Engineer: The target is thioredoxin domain-containing protein 17: MSAKQLACEGTEELFALIGENSHASRIFVLFTGQEDPATGKSWCPDCVRADPVIEKCITKMNQDDVFIYCVVGDRPTWKDPLSPFRTDPKLLLKAIPTLVKWNTHERLVEDQCANEELVSMLFEDN

The starting nanobody is: QWQLVESGGGLVQAGGSLRLSCTASGFTISDYSVGWYRQTAGNEREWVAFIWFAASTEYADSVKGRFTISRDNAKNTVYLQMNSLKPEDTAVYYCAAKKVLSETWSWGQGTPVTVSS

This is the structural model for those sequences.
Amino acid sequence: MSAKQLACEGTEELFALIGENSHASRIFVLFTGQEDPATGKSWCPDCVRADPVIEKCITKMNQDDVFIYCVVGDRPTWKDPLSPFRTDPKLLLKAIPTLVKWNTHERLVEDQCANEELVSMLFEDN
Amino acid sequence: QWQLVESGGGLVQAGGSLRLSCTASGFTISDYSVGWYRQTAGNEREWVAFIWFAASTEYADSVKGRFTISRDNAKNTVYLQMNSLKPEDTAVYYCAAKKVLSETWSWGQGTPVTVSS
Repeated sequence: MSAKQLACEGTEELFALIGENSHASRIFVLFTGQEDPATGKSWCPDCVRADPVIEKCITKMNQDDVFIYCVVGDRPTWKDPLSPFRTDPKLLLKAIPTLVKWNTHERLVEDQCANEELVSMLFEDN
Repeated sequence: QWQLVESGGGLVQAGGSLRLSCTASGFTISDYSVGWYRQTAGNEREWVAFIWFAASTEYADSVKGRFTISRDNAKNTVYLQMNSLKPEDTAVYYCAAKKVLSETWSWGQGTPVTVSS
């Protein structure tokens, strides 16, 4: 059984998806760097390391959960201190990858997102 | 029985247009990001155009303004509209799809396009 998997780019699309799925039991959001279509890999090395771990652990989510893959942009866009991902009071990200359980204080950042035990606990913990 | 099937290739004169189709069977194409890639003999595949699962699009510099990628969810199909074709656009065109997080791509078998002078 796998959770509903959605994806978006930018904060406007993210908040629209969250609103559209407000009925979900839980919403998880992975904030991650943009992938290069030529290679399928992100400019963000930590994001590349995290992806296979998160993909493996998604099977531990409930079928009533929602997972959102949220692209924050290319490297210059993310490094801009005025990025809405860094400045929006609902987000205030300082690093990527960041995996959050939405509307909670639970989040994993950077290397924690490549730690199978931590990612598994985040998806399993209720 | 997961398949991507390309169609719409053929022979066209320079300056002409073609529309390629990439139809998915066995899965829902809107859950995937889909790209078009092309390959000439003896060369590596070259990325051409990409449509993200959220419908935003990207293009290689060599095709910007001439090619348009689009998706029809009801037909489970992604299109590549190729306008103002040049002889250097001659290649076998492949579509490919991947889910987010996955490094595994599903590829079609290709459709040849020849642009004559």

Analyst: All structures and outcomes here are computed predictions, with no experimental check behind them.

Engineer: Real talk, is S56F+S102T in the binder bad news for binding?

Analyst: Yes, predicted binding suffers. In the parent sequence, our running best, S56 only grazes target E9 and S102 only grazes target E55. The variant has no reliable pose, so contacts can't explain the loss.

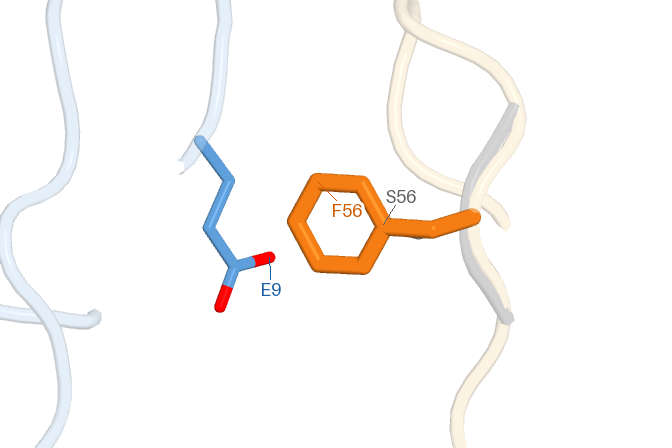
S56F near target E9, overlaid on the parent pose, with the old side chain gray, the new one orange and target residues blue. Here and below, any dashes link polar atoms that lie close in one sampled model; the text follows the consensus of the predictions, so the two can differ.

Engineer: Gain, loss or no change from K98S+V100L?

Analyst: A predicted loss. Binder K98 forms a salt bridge with target E35, and V100 rests against target Y69. The variant's placement is uncertain, but serine can't supply that positive charge, which may contribute.

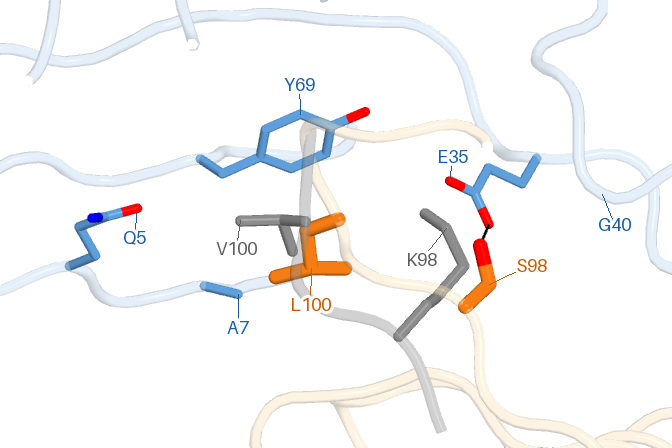
K98S+V100L with target Q5, A7, E35, G40 and Y69.

Engineer: Would K98D+L101N bind any differently from the parent sequence?

Analyst: Yes, more weakly in the prediction, with no dependable pose. Aspartate could repel target E35, while asparagine puts a polar group where binder L101 nestles among target D51, I54, E55, F67 and Y69. Either could hurt.

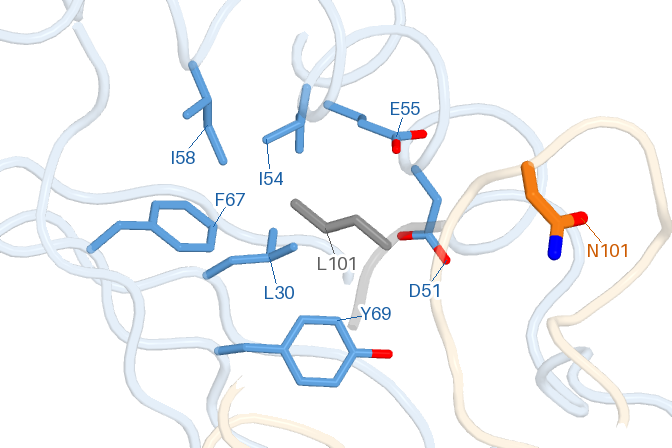
L101N overlaid on the parent pose, near target I54, F67 and Y69.

Engineer: Where does L101N+W105L stand relative to the parent sequence?

Analyst: Behind it in predicted binding. Binder W105 only brushes target G40, so losing the well-packed L101 looks the likelier cause. However, the edits come together and the new contacts are uncertain.

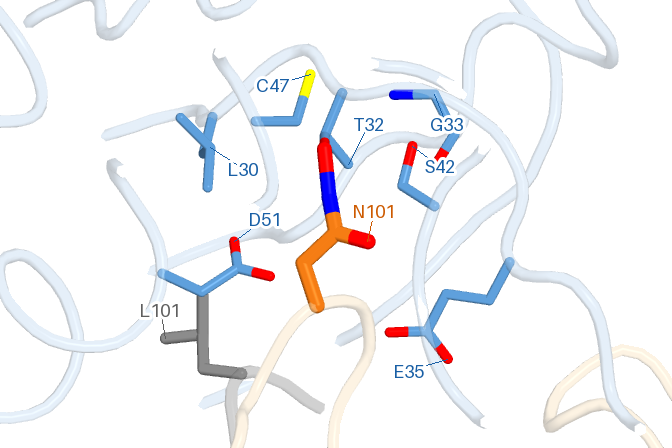
L101N with target L30, E35, C47 and D51.

Engineer: Is W52R+E103H bad news for binding?

Analyst: No, good news: predicted binding rises sharply, and this becomes the parent sequence. Binder W52 lies against target E35 and P37, whereas arginine meets target Q34 and hydrogen-bonds to the E35 backbone. Binder E103 hardly reaches target V48, whereas histidine fits against target K41, V48 and D51, hydrogen-bonding to D51. Binder S33 and F50 also gain contacts with E35. Adding a positive charge and removing a negative one plausibly suits this acidic surface, though this variant doesn't separate the two.

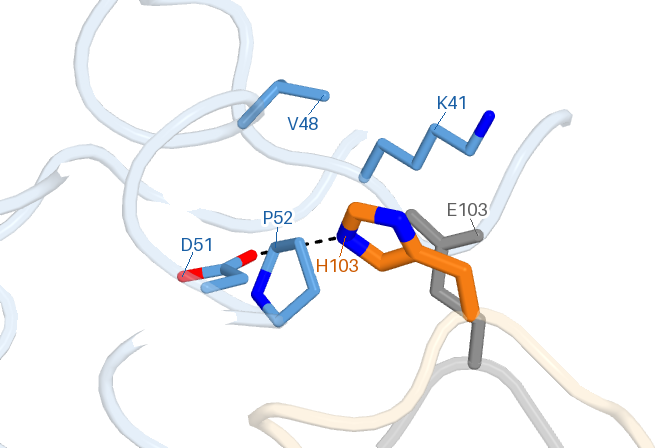
E103H with target K41, V48, D51 and P52.

Engineer: Gain, loss or no change from V100T+W105K?

Analyst: A computed loss. Threonine keeps valine's contact with target Y69 but is more polar. In the current parent sequence, W105 lies against target T39 and G40 and hydrogen-bonds to the T39 backbone. Lysine keeps only the bond, so poorer nonpolar packing may be the cost.

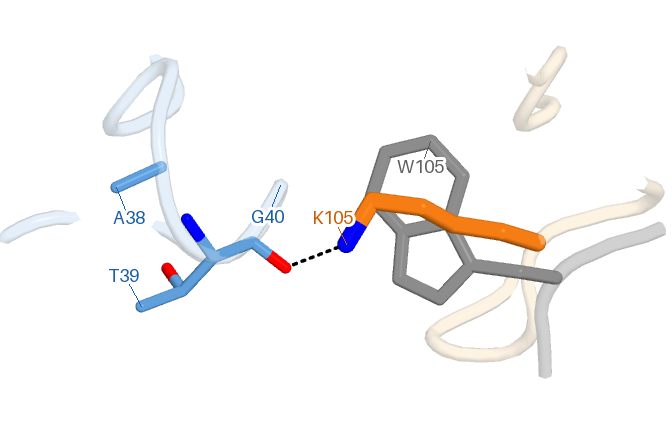
W105K with target A38, T39 and G40.

Engineer: Would R52Y alone change how strongly the binder holds on?

Analyst: Yes, it is predicted to bind far more weakly. Tyrosine keeps the contact with target Q34 and the E35 backbone bond, and even adds target P37, but binder S33 and F50 lose their contacts with E35. Arginine seems to suit this loop better than an aromatic ring, perhaps through its charge.

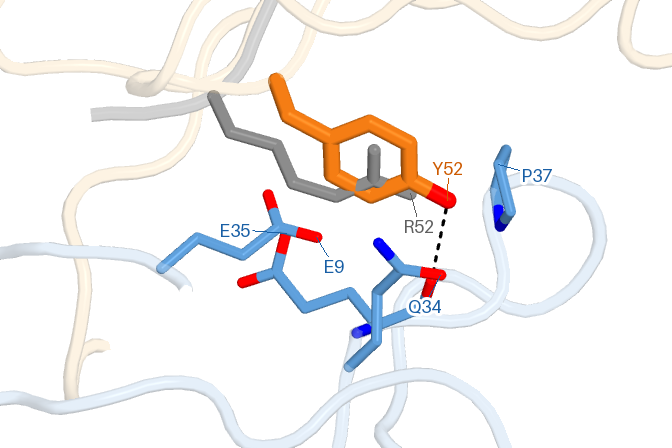
R52Y with target E9, Q34, E35 and P37.

Engineer: Where does F53L+S102N stand against the parent sequence?

Analyst: About level in predicted binding, so it isn't carried forward. Leucine keeps phenylalanine's contact with target A7 but drops target L6, while asparagine gains a hydrogen bond to target E55. The effects may be small or may cancel.

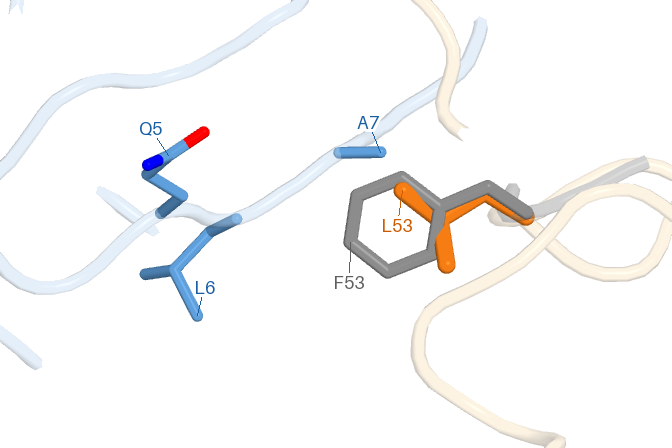
F53L with target Q5, L6 and A7.

Engineer: Real talk, does S33N+L101R hurt binding?

Analyst: Yes, predicted binding suffers badly. Asparagine preserves serine's hydrogen bond to target E35. Arginine makes new hydrogen bonds to target Q5 and E35 but gives up leucine's packing against target I54 and E55. A charge probably sits poorly in that partly hydrophobic patch.

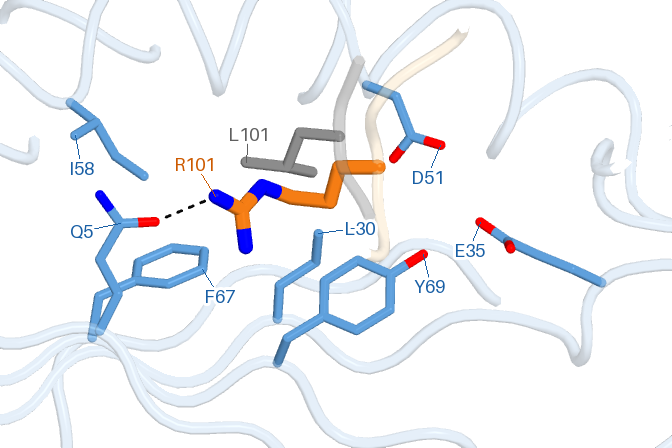
L101R with target Q5, E35, D51, F67 and Y69.

Engineer: Gain, loss or no change from S56A+S102D?

Analyst: A large predicted loss. In the parent sequence S56 now hydrogen-bonds to target E9, and alanine lacks the hydroxyl for that. Aspartate also puts a negative charge beside target E55. Both the lost bond and the repulsion could matter.

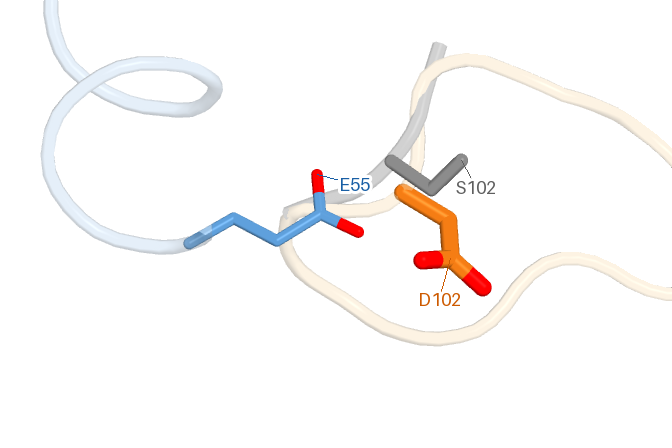
S102D with target E55.

Engineer: Would V100R+L101R bind any differently?

Analyst: Yes, far more weakly, as modelled. Binder R100 loses valine's contact with target Y69 and only skims target Q5 and E55. Binder R101 hydrogen-bonds to Q5 but no longer packs against target E55 or F67, and binder H103 loses its bond to target D51. Positive charge apparently can't replace a close fit here, even with acids nearby.

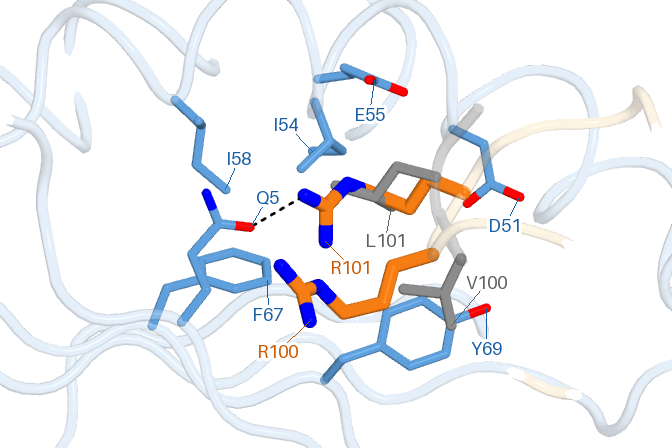
V100R+L101R with target Q5, D51, I54, E55, F67 and Y69.

Engineer: Where does R52N+S102D stand?

Analyst: Far behind the parent sequence in predicted binding. The shorter asparagine bonds to target E9 in place of arginine's contacts with target Q34 and E35, and aspartate again sits by the like charge of target E55. Their shares of the loss can't be separated.

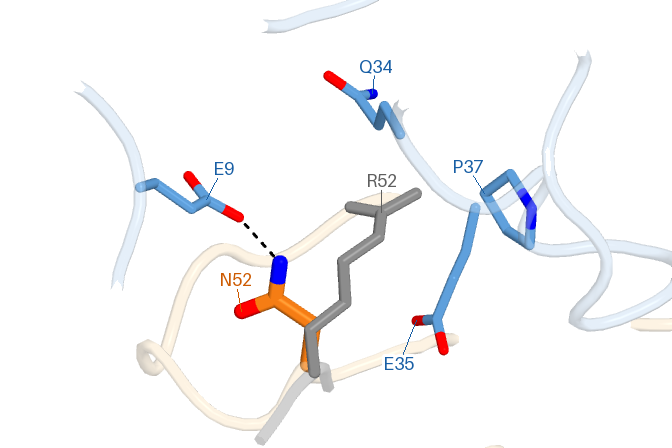
R52N with target E9, Q34, E35 and P37.

Engineer: Is R52K+L101D bad news?

Analyst: Yes, computed binding falls steeply, and no trustworthy pose emerges. Lysine keeps the charge but lacks arginine's broad hydrogen-bonding group. Aspartate would bring an acid to leucine's place among hydrophobic residues and target D51 and E55, so lysine can't be judged on its own.

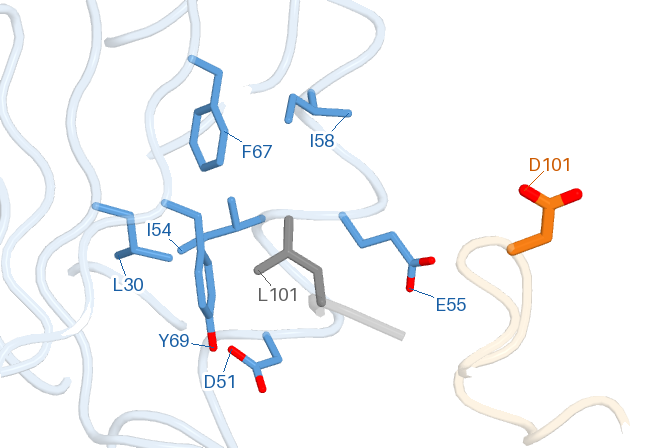
L101D overlaid on the parent pose, near target D51, I54, E55, F67 and Y69.

Engineer: Gain, loss or no change from F53V?

Analyst: A predicted gain, and the edit joins the parent sequence. Valine keeps the contact with target A7 and lets go of target L6, while neighbouring binder R52 gains a salt bridge with target E35. The smaller side chain may let CDR2 settle so that arginine reaches the acid.

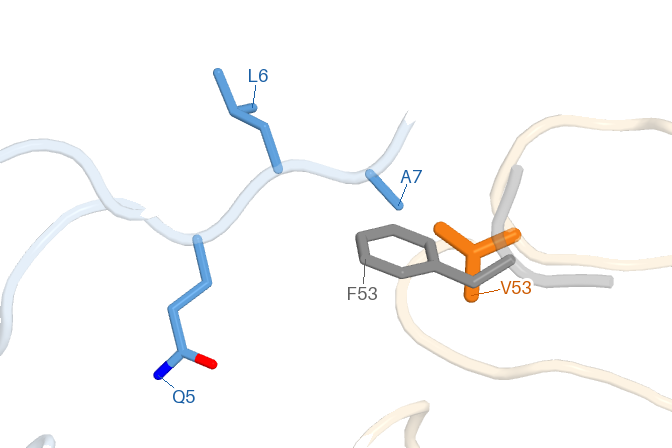
F53V with target Q5, L6 and A7.

Engineer: Would V100P+W105F bind any differently from that parent sequence?

Analyst: Yes, more strongly by prediction, and both edits are kept. Proline stays against target Y69, and its backbone now hydrogen-bonds to that residue. Phenylalanine retains tryptophan's contact with target G40 but loses those with T39. Proline may hold CDR3 in a helpful shape, though neither edit is tested alone.

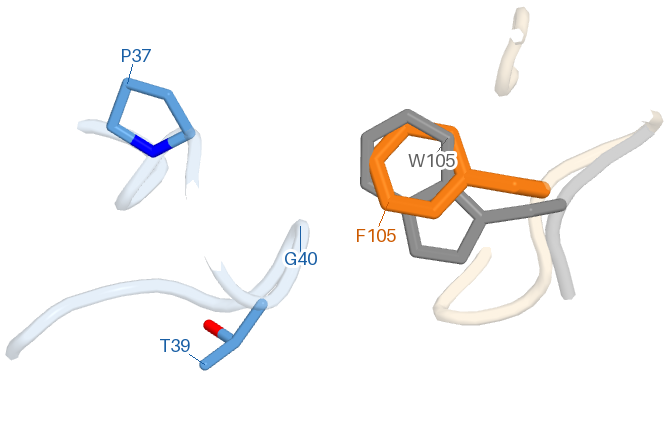
W105F with target P37, T39 and G40.

Engineer: Where does F50K+H103M stand relative to the parent sequence?

Analyst: Behind it in modelled binding. Lysine stays against target P37 and bonds to its backbone, but loses phenylalanine's packing with target E35. Methionine keeps only target K41, giving up histidine's contacts with V48 and D51, including the hydrogen bond. The rings probably fit these sites better than flexible chains do.

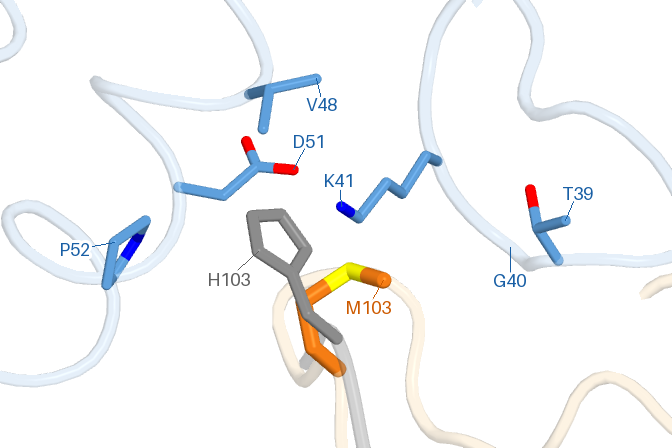
H103M with target K41, V48, D51 and P52.

Engineer: Real talk, is S33D+P100S bad for binding?

Analyst: Yes, predicted binding drops. Aspartate replaces a hydrogen bond to target E35 with a like charge, and binder R52 loses its salt bridge there. Serine at binder position 100 still touches target Y69 but lacks the backbone bond. Repulsion and a looser loop are both plausible causes.

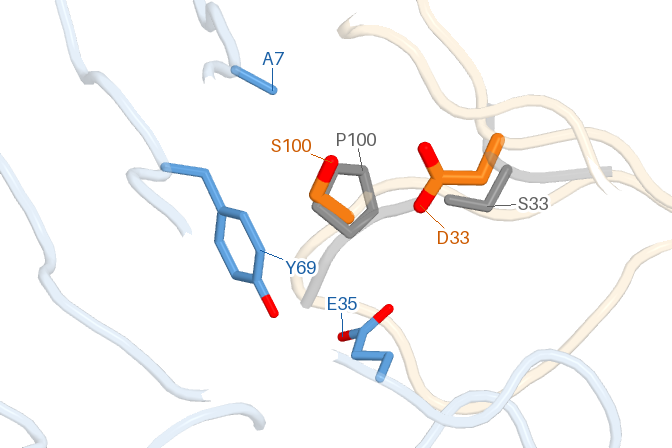
S33D+P100S with target A7, E35 and Y69.

Engineer: Gain, loss or no change from K98P+S102T?

Analyst: A large computed loss. Binder K98 pairs with target E35 and bonds to the backbone of target G40, while proline makes no lasting contact. Threonine adds packing against target E55. Losing lysine is the likelier cause, although S102T also appears in an earlier losing variant and can't be cleared.

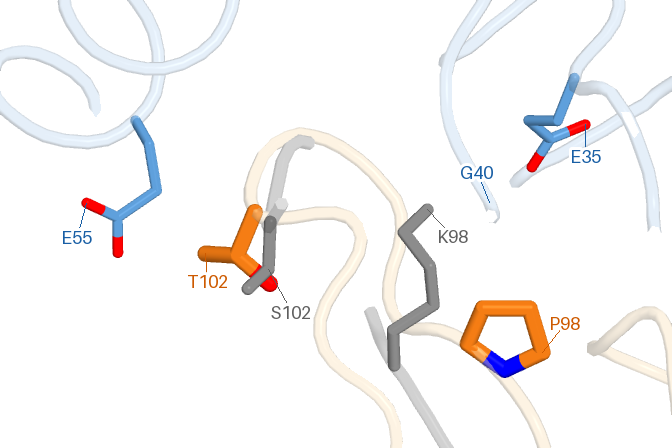
K98P+S102T with target E35, G40 and E55.

Engineer: Which design is best overall?

Analyst: The one carrying W52R+F53V+V100P+E103H+W105F, predicted to bind far better than the start, with a confidently modelled interface: QWQLVESGGGLVQAGGSLRLSCTASGFTISDYSVGWYRQTAGNEREWVAFIRVAASTEYADSVKGRFTISRDNAKNTVYLQMNSLKPEDTAVYYCAAKKPLSHTFSWGQGTPVTVSS

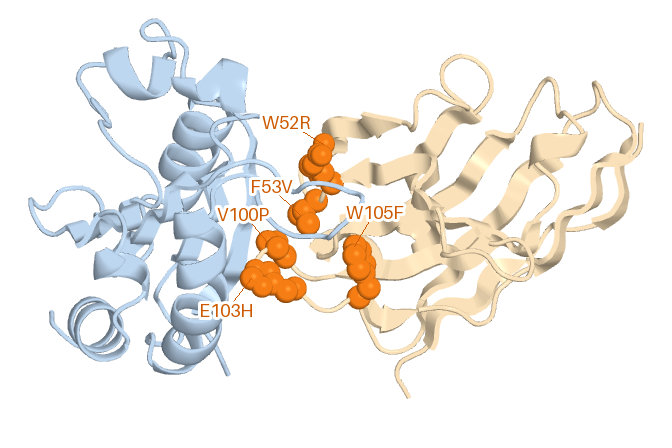
The whole final complex, with the target pale blue, the binder pale orange and side chains that differ from the start as orange spheres.

Engineer: What does this target want from a binder?

Analyst: The predictions favor surrounding target E35 with positive charges and hydrogen-bond donors, here binder R52, K98 and S33. Nearby, the binder's aromatic Y37, W47 and F50 meet target P37. Along the target strand from A7 to E9, they favor a compact valine at binder position 53 and a serine hydroxyl at 56.

In CDR3, they favor leucine at 101 against target I54, F67 and Y69, histidine at 103 bonding to target D51, and proline at 100 together with phenylalanine at 105. Only R52 and V53 are backed by single edits, so the other preferences are less certain.

The predictions argue against acids at binder positions 33, 98 and 102, polar or charged side chains at 100 and 101, and an aromatic ring at 52. A new hydrogen bond shouldn't be expected to make up for lost packing.